# Nanobody contacts on a glycosyltransferase family 2 protein

An arginine projects from a helix of the target, a glycosyltransferase family 2 protein from a Clostridiales bacterium, offering a binder both a charged tip and a greasy stem. Beside it lie a lysine and a strip of nonpolar residues, with another helix and a loop completing the site. The binder is a nanobody. None of its variants has been made or assayed, so all structures and outcomes here are predictions.

Target sequence: MERGRKPFISILTATYNRAEYLKRAYLSILANSKFGEKIEWLIMDDGSTDNTREVVEKMLGNENLSINYYYQKNMGKMAAINHLTRIATGEYMMDLDSDDMLSENSIEVIKSNVFEVPLTYGFVFLKAYPDRKANGRTI

Starting nanobody: QVQLVESGGGLVQSGDSLRLSCTASGRTDNITQMGWYRQAPGKRRELVADILLVDLKFYADSVKGRFTISRDNTKDTVYLQMNSLKPEDTAVYYCNALKVFSREDYWGKGTQVTVSS

Structure prediction before any mutation:
Amino acid sequence: MERGRKPFISILTATYNRAEYLKRAYLSILANSKFGEKIEWLIMDDGSTDNTREVVEKMLGNENLSINYYYQKNMGKMAAINHLTRIATGEYMMDLDSDDMLSENSIEVIKSNVFEVPLTYGFVFLKAYPDRKANGRTI
Amino acid sequence: QVQLVESGGGLVQSGDSLRLSCTASGRTDNITQMGWYRQAPGKRRELVADILLVDLKFYADSVKGRFTISRDNTKDTVYLQMNSLKPEDTAVYYCNALKVFSREDYWGKGTQVTVSS
């Protein structure tokens, strides 16, 4: 019913021939989405030749997890993440490598901590696979 | 600490059907993905079909339309219904399971399927 609610977090994933690992990432993100906060998962496919597109297309349709798929012709991870950063709409953003997954409490921990910190650039460190790139938005 | 036991393999003729089953036991909480892989002699192990907890099913192109993966209500047992079997389906079939948030796969010992022409 509620449309136009801004995602709490944008998860940015560059992928190349990692369809099987994306299934694992998906399940970890889905398990974290139970807290009612909207999650935006942006996936840049950097030229895969496996069934990556089919896998992502089957994951669509969850009400608390918006998944968007983009494609580029093997331009490298940096280019992929830079592009996703520009189009991310969440209040916070984080990288998640295509062979990585969230920890059990990732979003709950982020949610609990951000009420104590001003929003300028959001940066999230996840225990399982930290990527310390700070690419928050300034409003 | 998950044990997977496969059953239902055997020797059949081209065109026949078989049904494989795999039962997980031990610490099976948070198993969120189960599936079947196969390995023919001299070949790499390949995914045949898997099923995610949310009932998403995926199939290798070589088996689409012939094989069906399903899960019982307890979610500790998965089945692979194999119809219209071909000699190319001859392989050892392995059950695989993953828990959410785990990096370790669990594997069965495998069950042989042999399809004679």

Numbering runs sequentially along each chain, not by an antibody scheme, and the arginine is target R24. Substitutions are always in the nanobody, and each mutant is compared with the parent, the best design up to that point.

## CDR3 at the target's helix and loop

F101S/S102K changes the tip of CDR3. Binder F101 lies against target S28, A31, L102, S103 and E104, while binder S102 only grazes target M101. Predicted affinity falls steeply, and the mutant cannot be placed reliably on the target. Serine probably covers too little of the surface under the ring, although the added lysine may share the blame.

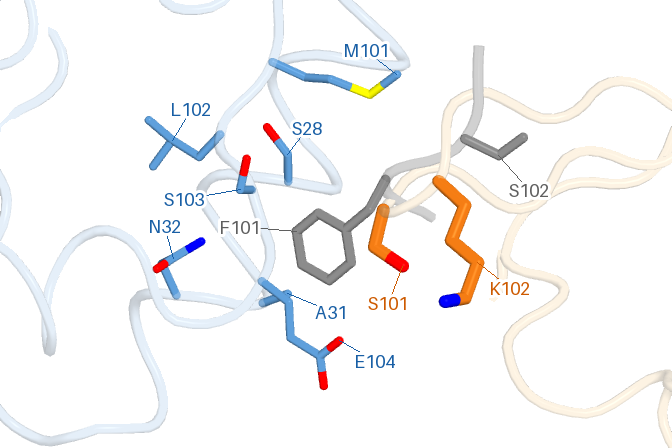
F101S/S102K near target S28, A31 and M101 to E104, with old side chains gray, new ones orange and target residues blue. The close-ups each come from a single predicted structure, whose polar contacts are dashed; the discussion ignores those that don't recur across predictions.

R103G/D105N removes charges from CDR3. Binder R103 forms a salt bridge with target D100 and leans on target M101 and Y129, and binder D105 pairs with target R24. The mutant ranks far worse, with no dependable binding geometry. Neither replacement can form a salt bridge, and glycine may loosen the loop, but this does not show that both charges are needed.

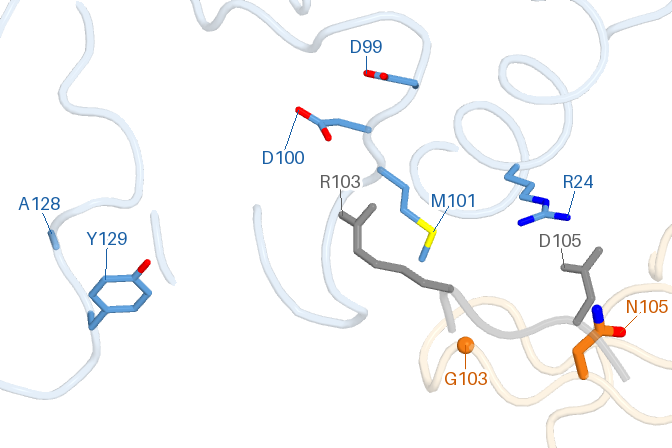
R103G/D105N with target R24, D100, M101 and Y129.

## Nonpolar contacts across the CDRs

In T32V/F58W, the CDR1 threonine being replaced brushes target L27, and the CDR2 phenylalanine sits among target K23, V55 and K58. The pair is expected to hurt badly, and the modelled complex becomes uncertain. Tryptophan may be too bulky for a niche formed by a valine and lysine stems, though its effect is not separated from that of T32V.

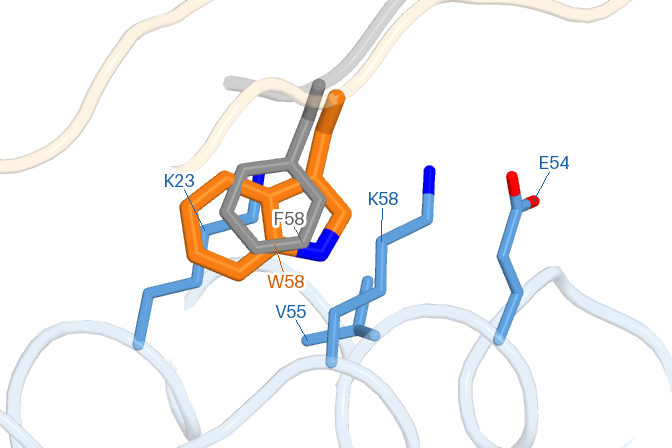
F58W among target K23, E54, V55 and K58.

L52Q/F101Q puts glutamines in CDR2, where L52 rests on target K23, Y26 and L27, and in CDR3, where F101 spans the target's helix and loop. Predicted affinity drops sharply. No trustworthy arrangement emerges, plausibly because amides are costly to strip of water and make poor substitutes for hydrocarbon at these contacts.

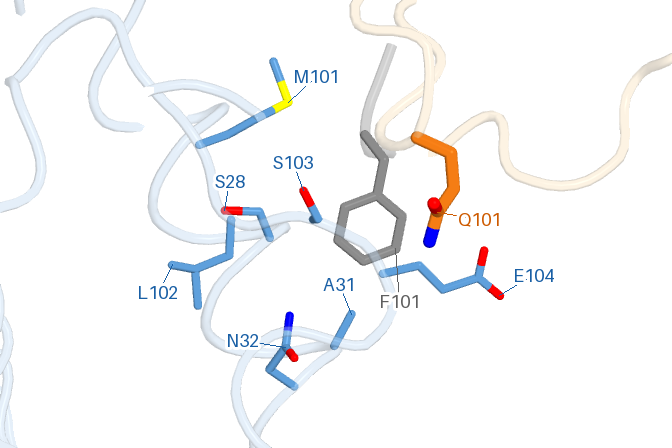
F101Q laid onto the parent's pose, near target S28, A31 and L102 to E104.

L56D/F101V replaces a CDR2 leucine in light contact with target Y26, K58 and M59, along with the CDR3 ring next to target A31. This mutant ranks far below the parent, and its position on the target is unresolved. Valine is nonpolar but may lack the ring's reach, while aspartate may sit poorly beside tyrosine and methionine.

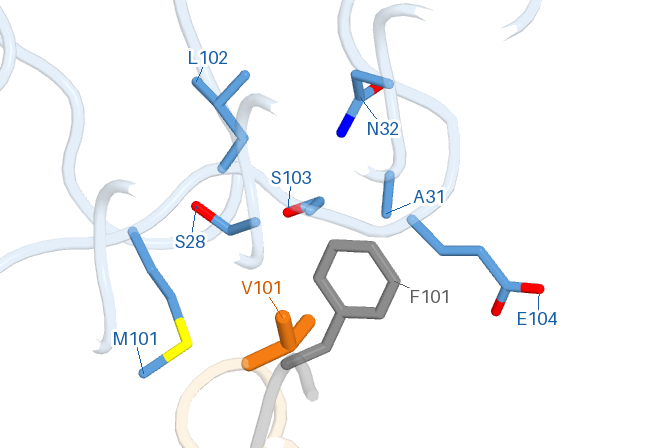
F101V overlaid on the parent's pose, with target S28, A31 and L102 to E104.

V54I/R103L enlarges a CDR2 valine that skims target Y26 and L30, and replaces the CDR3 arginine paired with target D100. The result is a large fall in predicted affinity, without a reliable model of the complex. Leucine cannot keep the salt bridge, but the contacts do not establish why the penalty is so large or which substitution causes it.

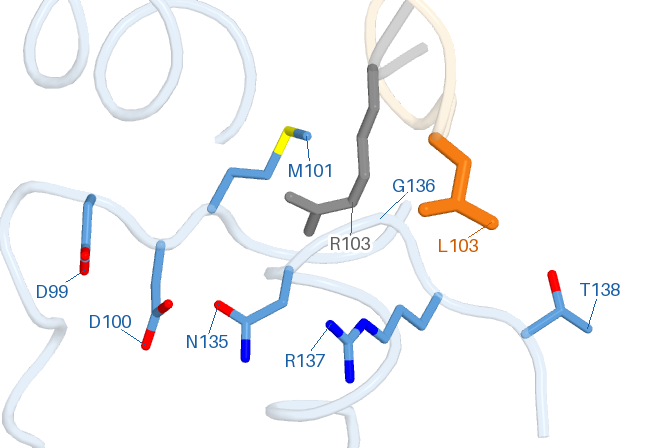
R103L with target D99 to M101 and N135 to T138.

L98F/V100L enlarges two CDR3 side chains. Binder L98 lies along target R24, and binder V100 just reaches target L27, S28 and A31. Predicted affinity rises, and this mutant becomes the parent.

Binder F98 now touches target M101 as well as R24, and binder L100 settles against target L27 and S28. Hydrogen bonds appear from binder Q33 to target R24 and from binder R103 to the backbone of target M101, while binder F101 eases away from target S28 and L102. The larger side chains probably fill spare room between CDR3 and the target, though neither can be credited alone.

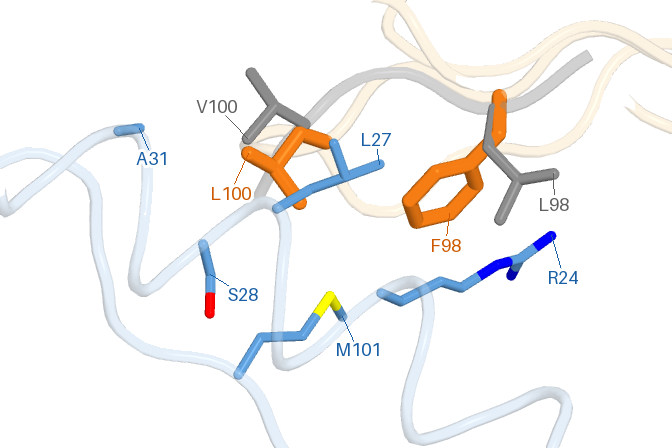
L98F/V100L against target R24, L27, S28, A31 and M101.

## The aromatic contacts of CDR3 and CDR2

F98E/F101N exchanges the CDR3 rings for polar groups. In the parent, F98 covers target R24 and M101, and F101 meets target A31, S103 and E104. The mutant ranks far worse and has no well-defined placement. Glutamate could in principle pair with target R24, but any such attraction apparently fails to make up for the lost ring surfaces.

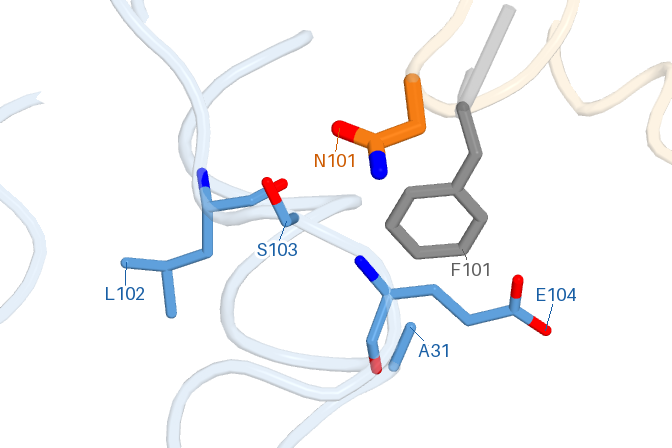
F101N superposed on the parent's pose, beside target A31, L102, S103 and E104.

F58L/F101L puts leucine in place of the CDR2 ring against target K23, V55 and K58, and of the CDR3 ring against target A31, S103 and E104. Together they are expected to hurt severely, and no convincing complex is found. Hydrophobicity alone seems insufficient at one or both positions, where a broad, flat ring may fit better than a branched chain.

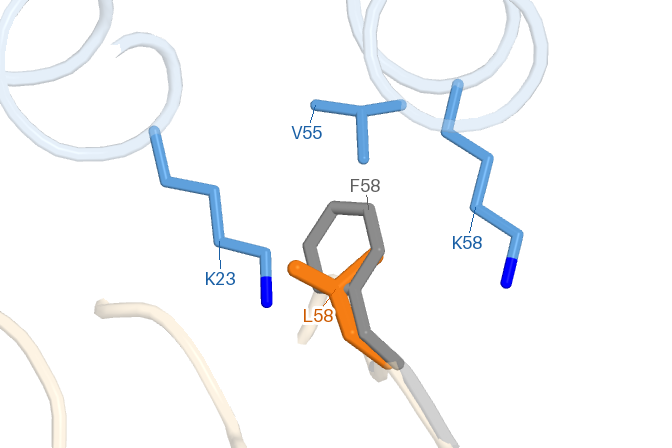
F58L placed on the parent's pose, with target K23, V55 and K58.

## Around target K23, R24 and L27

D50S/L52K alters the CDR2 residues facing target K23. Binder D50 forms a salt bridge with that lysine, and binder L52 touches it along with target Y26 and L27. Predicted affinity falls a long way, leaving the binding geometry in doubt. Removing a negative partner and adding a positive charge beside the target lysine likely turns attraction into repulsion.

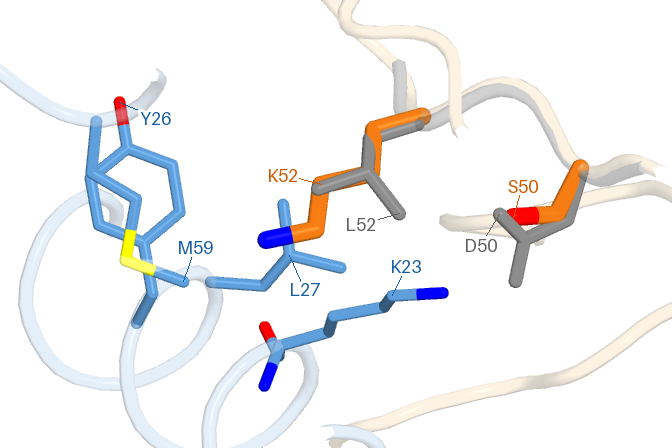
D50S/L52K laid onto the parent's pose, near target K23, Y26, L27 and M59.

T32A/S102A trims two hydroxyl-bearing residues. T32 in CDR1 makes only glancing contact with target L27, and S102 in CDR3 has no lasting target contact in this parent. The mutant ranks better, and both alanines are carried forward. Binder A32 still only brushes target L27 and binder A102 has no consistent partner, so the contacts do not explain the gain. An effect on loop conformation is one possibility.

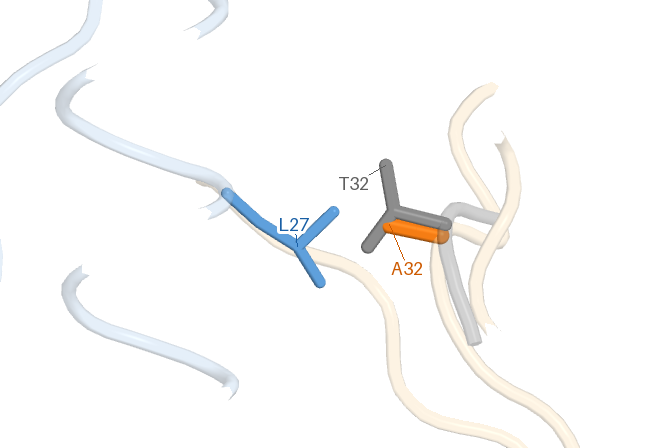
T32A beside target L27.

F58L/D105E shrinks the CDR2 ring lying on target K23, V55 and K58, and lengthens the CDR3 acid paired with target R24. The combination is expected to hurt greatly, and the nanobody has no settled placement. F58L has now fared poorly with different partners, which suggests that the ring matters, although glutamate's extra length could also misalign the salt bridge.

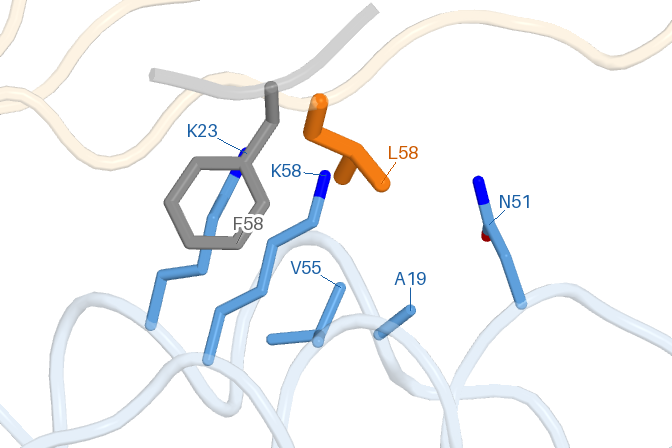
F58L with target A19, K23, N51, V55 and K58.

L52W/D105W brings in tryptophan for the leucine on target K23, Y26 and L27 and for the aspartate bridging to target R24. It ranks far worse than the parent. Binder W52 touches target K23, R24 and L27 but not Y26, and binder W105 only grazes target R24. Binder L53 gains contact with target L27, as do binder L100 and F101 with target M101. However, target R24 loses both its salt bridge and its hydrogen bond from binder Q33, and the added bulk seems a poor trade for those polar partners.

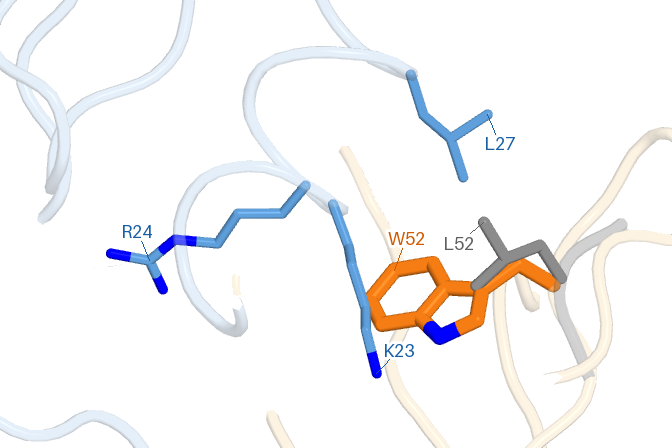
L52W near target K23, R24 and L27, with the parent laid onto the new pose.

## The edges of CDR2 and CDR1

L53S/D55G changes CDR2 residues that make no persistent contact with the target. Predicted affinity is about the same, and the parent is kept. Binder S53 lightly touches target L27, while binder G55 remains without a partner. Binder V54 shifts from target L30 to L27, and framework L47 meets target E20. The substituted positions probably tolerate change because they contribute little to the interface.

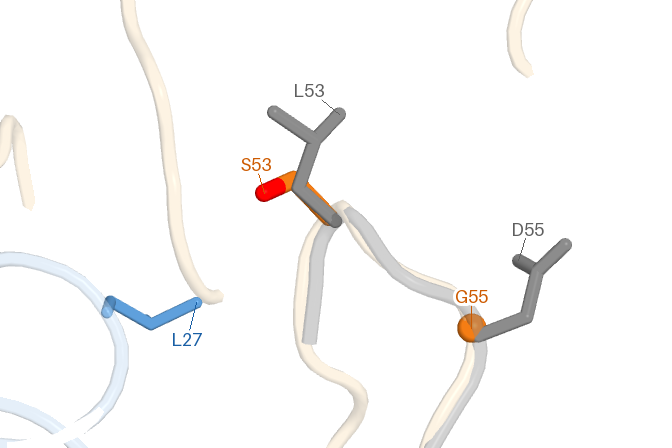
L53S/D55G with target L27.

D29S/L53S pairs the same CDR2 substitution with one in CDR1, where D29 also lacks a regular target partner. The mutant ranks roughly level with the parent and is not adopted. Binder S29 makes no lasting contact and binder S53 again skims target L27, consistent with both positions being peripheral.

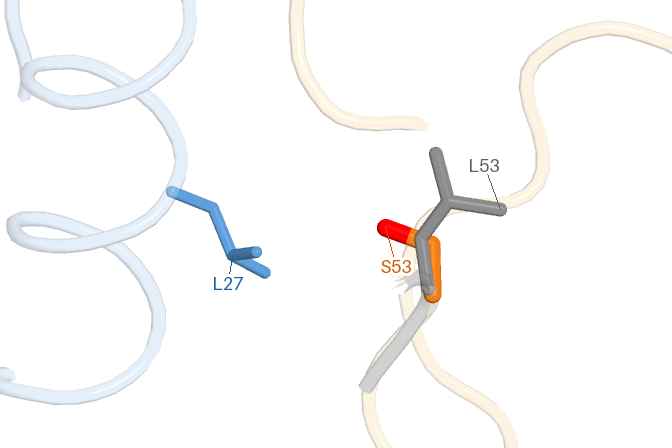
L53S next to target L27.

## The nonpolar strip from target Y26 to A31

L56V/L100F shortens a CDR2 leucine that now rests on target Y26, K58 and M59, and enlarges the CDR3 leucine on target L27 and S28. A steep fall in predicted affinity follows. Binder V56 retains only target K58, while binder F100 extends to target A31 and M101. Binder F101 loses target A31, and binder V54 loses target L30. The valine may leave a gap, the new ring may displace its neighbour, or both.

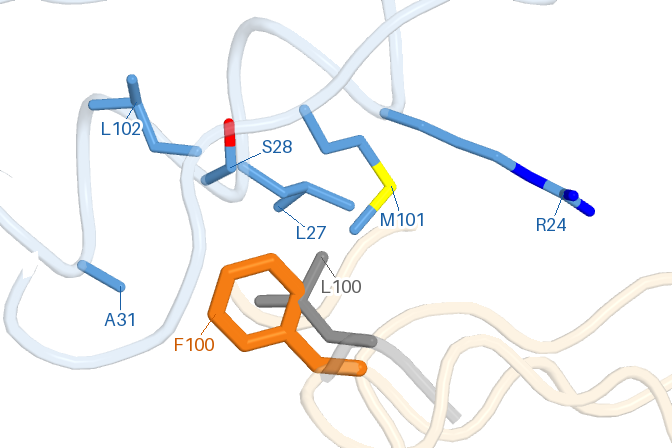
L100F among target R24, L27, S28, A31, M101 and L102.

V54L/R103V replaces the CDR2 valine on target L30 and the CDR3 arginine that pairs with target D100 and hydrogen-bonds to the backbone of target M101. It is expected neither to help nor to hurt appreciably, so the parent stays.

Binder V103 has no steady partner, but binder L54 reaches target L60 as well as L30. Binder A32 and L53 close in on target L27, while binder L52 loses target Y26 and binder L56 loses target M59. The arginine therefore appears dispensable here, perhaps because new nonpolar contacts compensate. The contrast with V54I/R103L could reflect either the different side chains or the different parent.

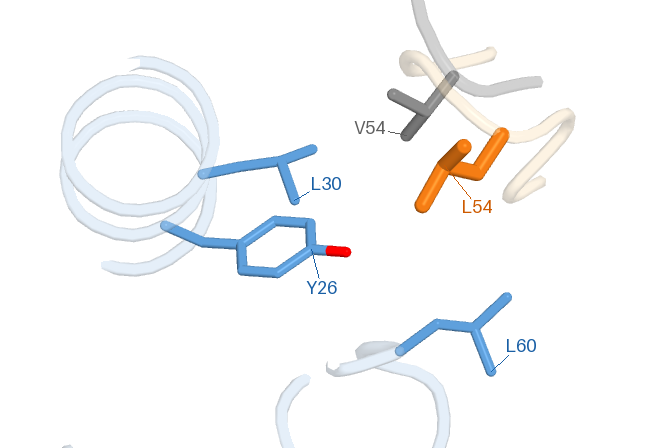
V54L with target Y26, L30 and L60.

Q33I/K57T changes the CDR1 glutamine that hydrogen-bonds to target R24 and the CDR2 lysine whose backbone bonds to target K58. Predicted affinity holds about steady, and neither substitution is retained. Binder I33 lies against target L27, possibly offsetting the lost hydrogen bond, and binder V54 moves from target L30 to L27. Binder T57 preserves the backbone bond, which evidently does not need a lysine side chain.

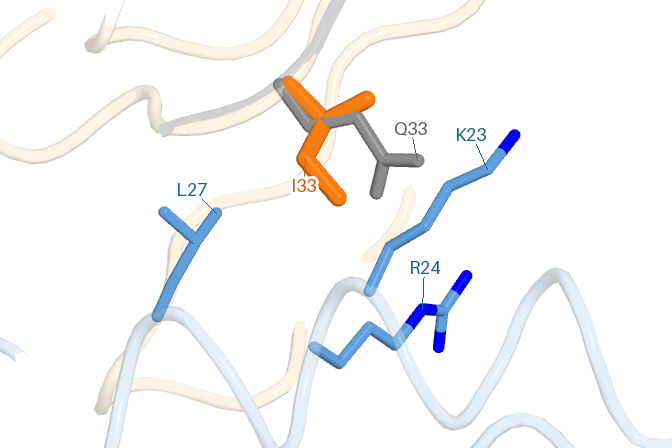
Q33I near target K23, R24 and L27, with the parent overlaid on the new pose.

## The whole interface

The best design is T32A/L98F/V100L/S102A. It ranks far better than the starting nanobody, and its interface is modelled with confidence.

Final nanobody: QVQLVESGGGLVQSGDSLRLSCTASGRTDNIAQMGWYRQAPGKRRELVADILLVDLKFYADSVKGRFTISRDNTKDTVYLQMNSLKPEDTAVYYCNAFKLFAREDYWGKGTQVTVSS

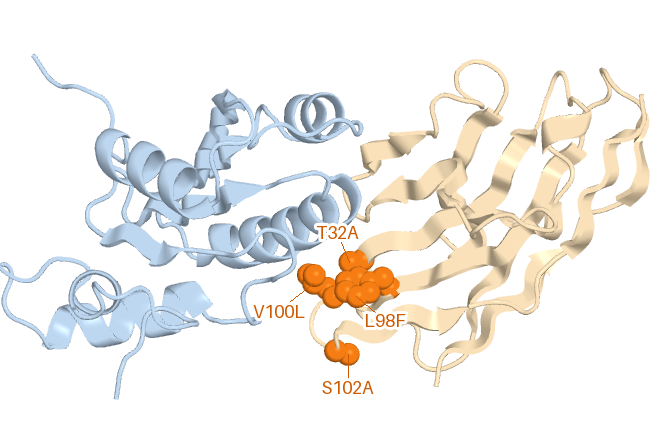
The final complex, with the target pale blue, the nanobody pale orange and the side chains of T32A/L98F/V100L/S102A as orange spheres.

The predictions favor closely fitted nonpolar side chains in CDR2 and CDR3. In CDR2, that means leucine at 52 against target K23, Y26 and L27, leucine at 56 against target Y26, K58 and M59, and phenylalanine at 58 beside target V55. In CDR3, it means phenylalanine at 98 over target R24 and M101, leucine at 100 on target L27 and S28, and phenylalanine at 101 between target A31 and the loop. Alanines at binder 32 and 102 are favored as a pair. Because every mutant combines substitutions, each single-position preference is an inference.

Charge pairing surrounds this core: binder D50 with target K23, binder D105 with target R24, and framework K64, never varied, with target E54. Binder R103 pairs with target D100 but can be replaced in at least one setting. Binder positions 29, 33, 53, 55 and 57 accept the changes tried, and 54 accepts leucine.

The predictions argue against polar or smaller residues in place of the phenylalanines, a positive charge next to target K23, and loss of the aspartates facing target K23 and R24. They also caution against bulk for its own sake, since mutants carrying tryptophan at binder 52, 58 or 105, or phenylalanine at binder 100, all rank far worse.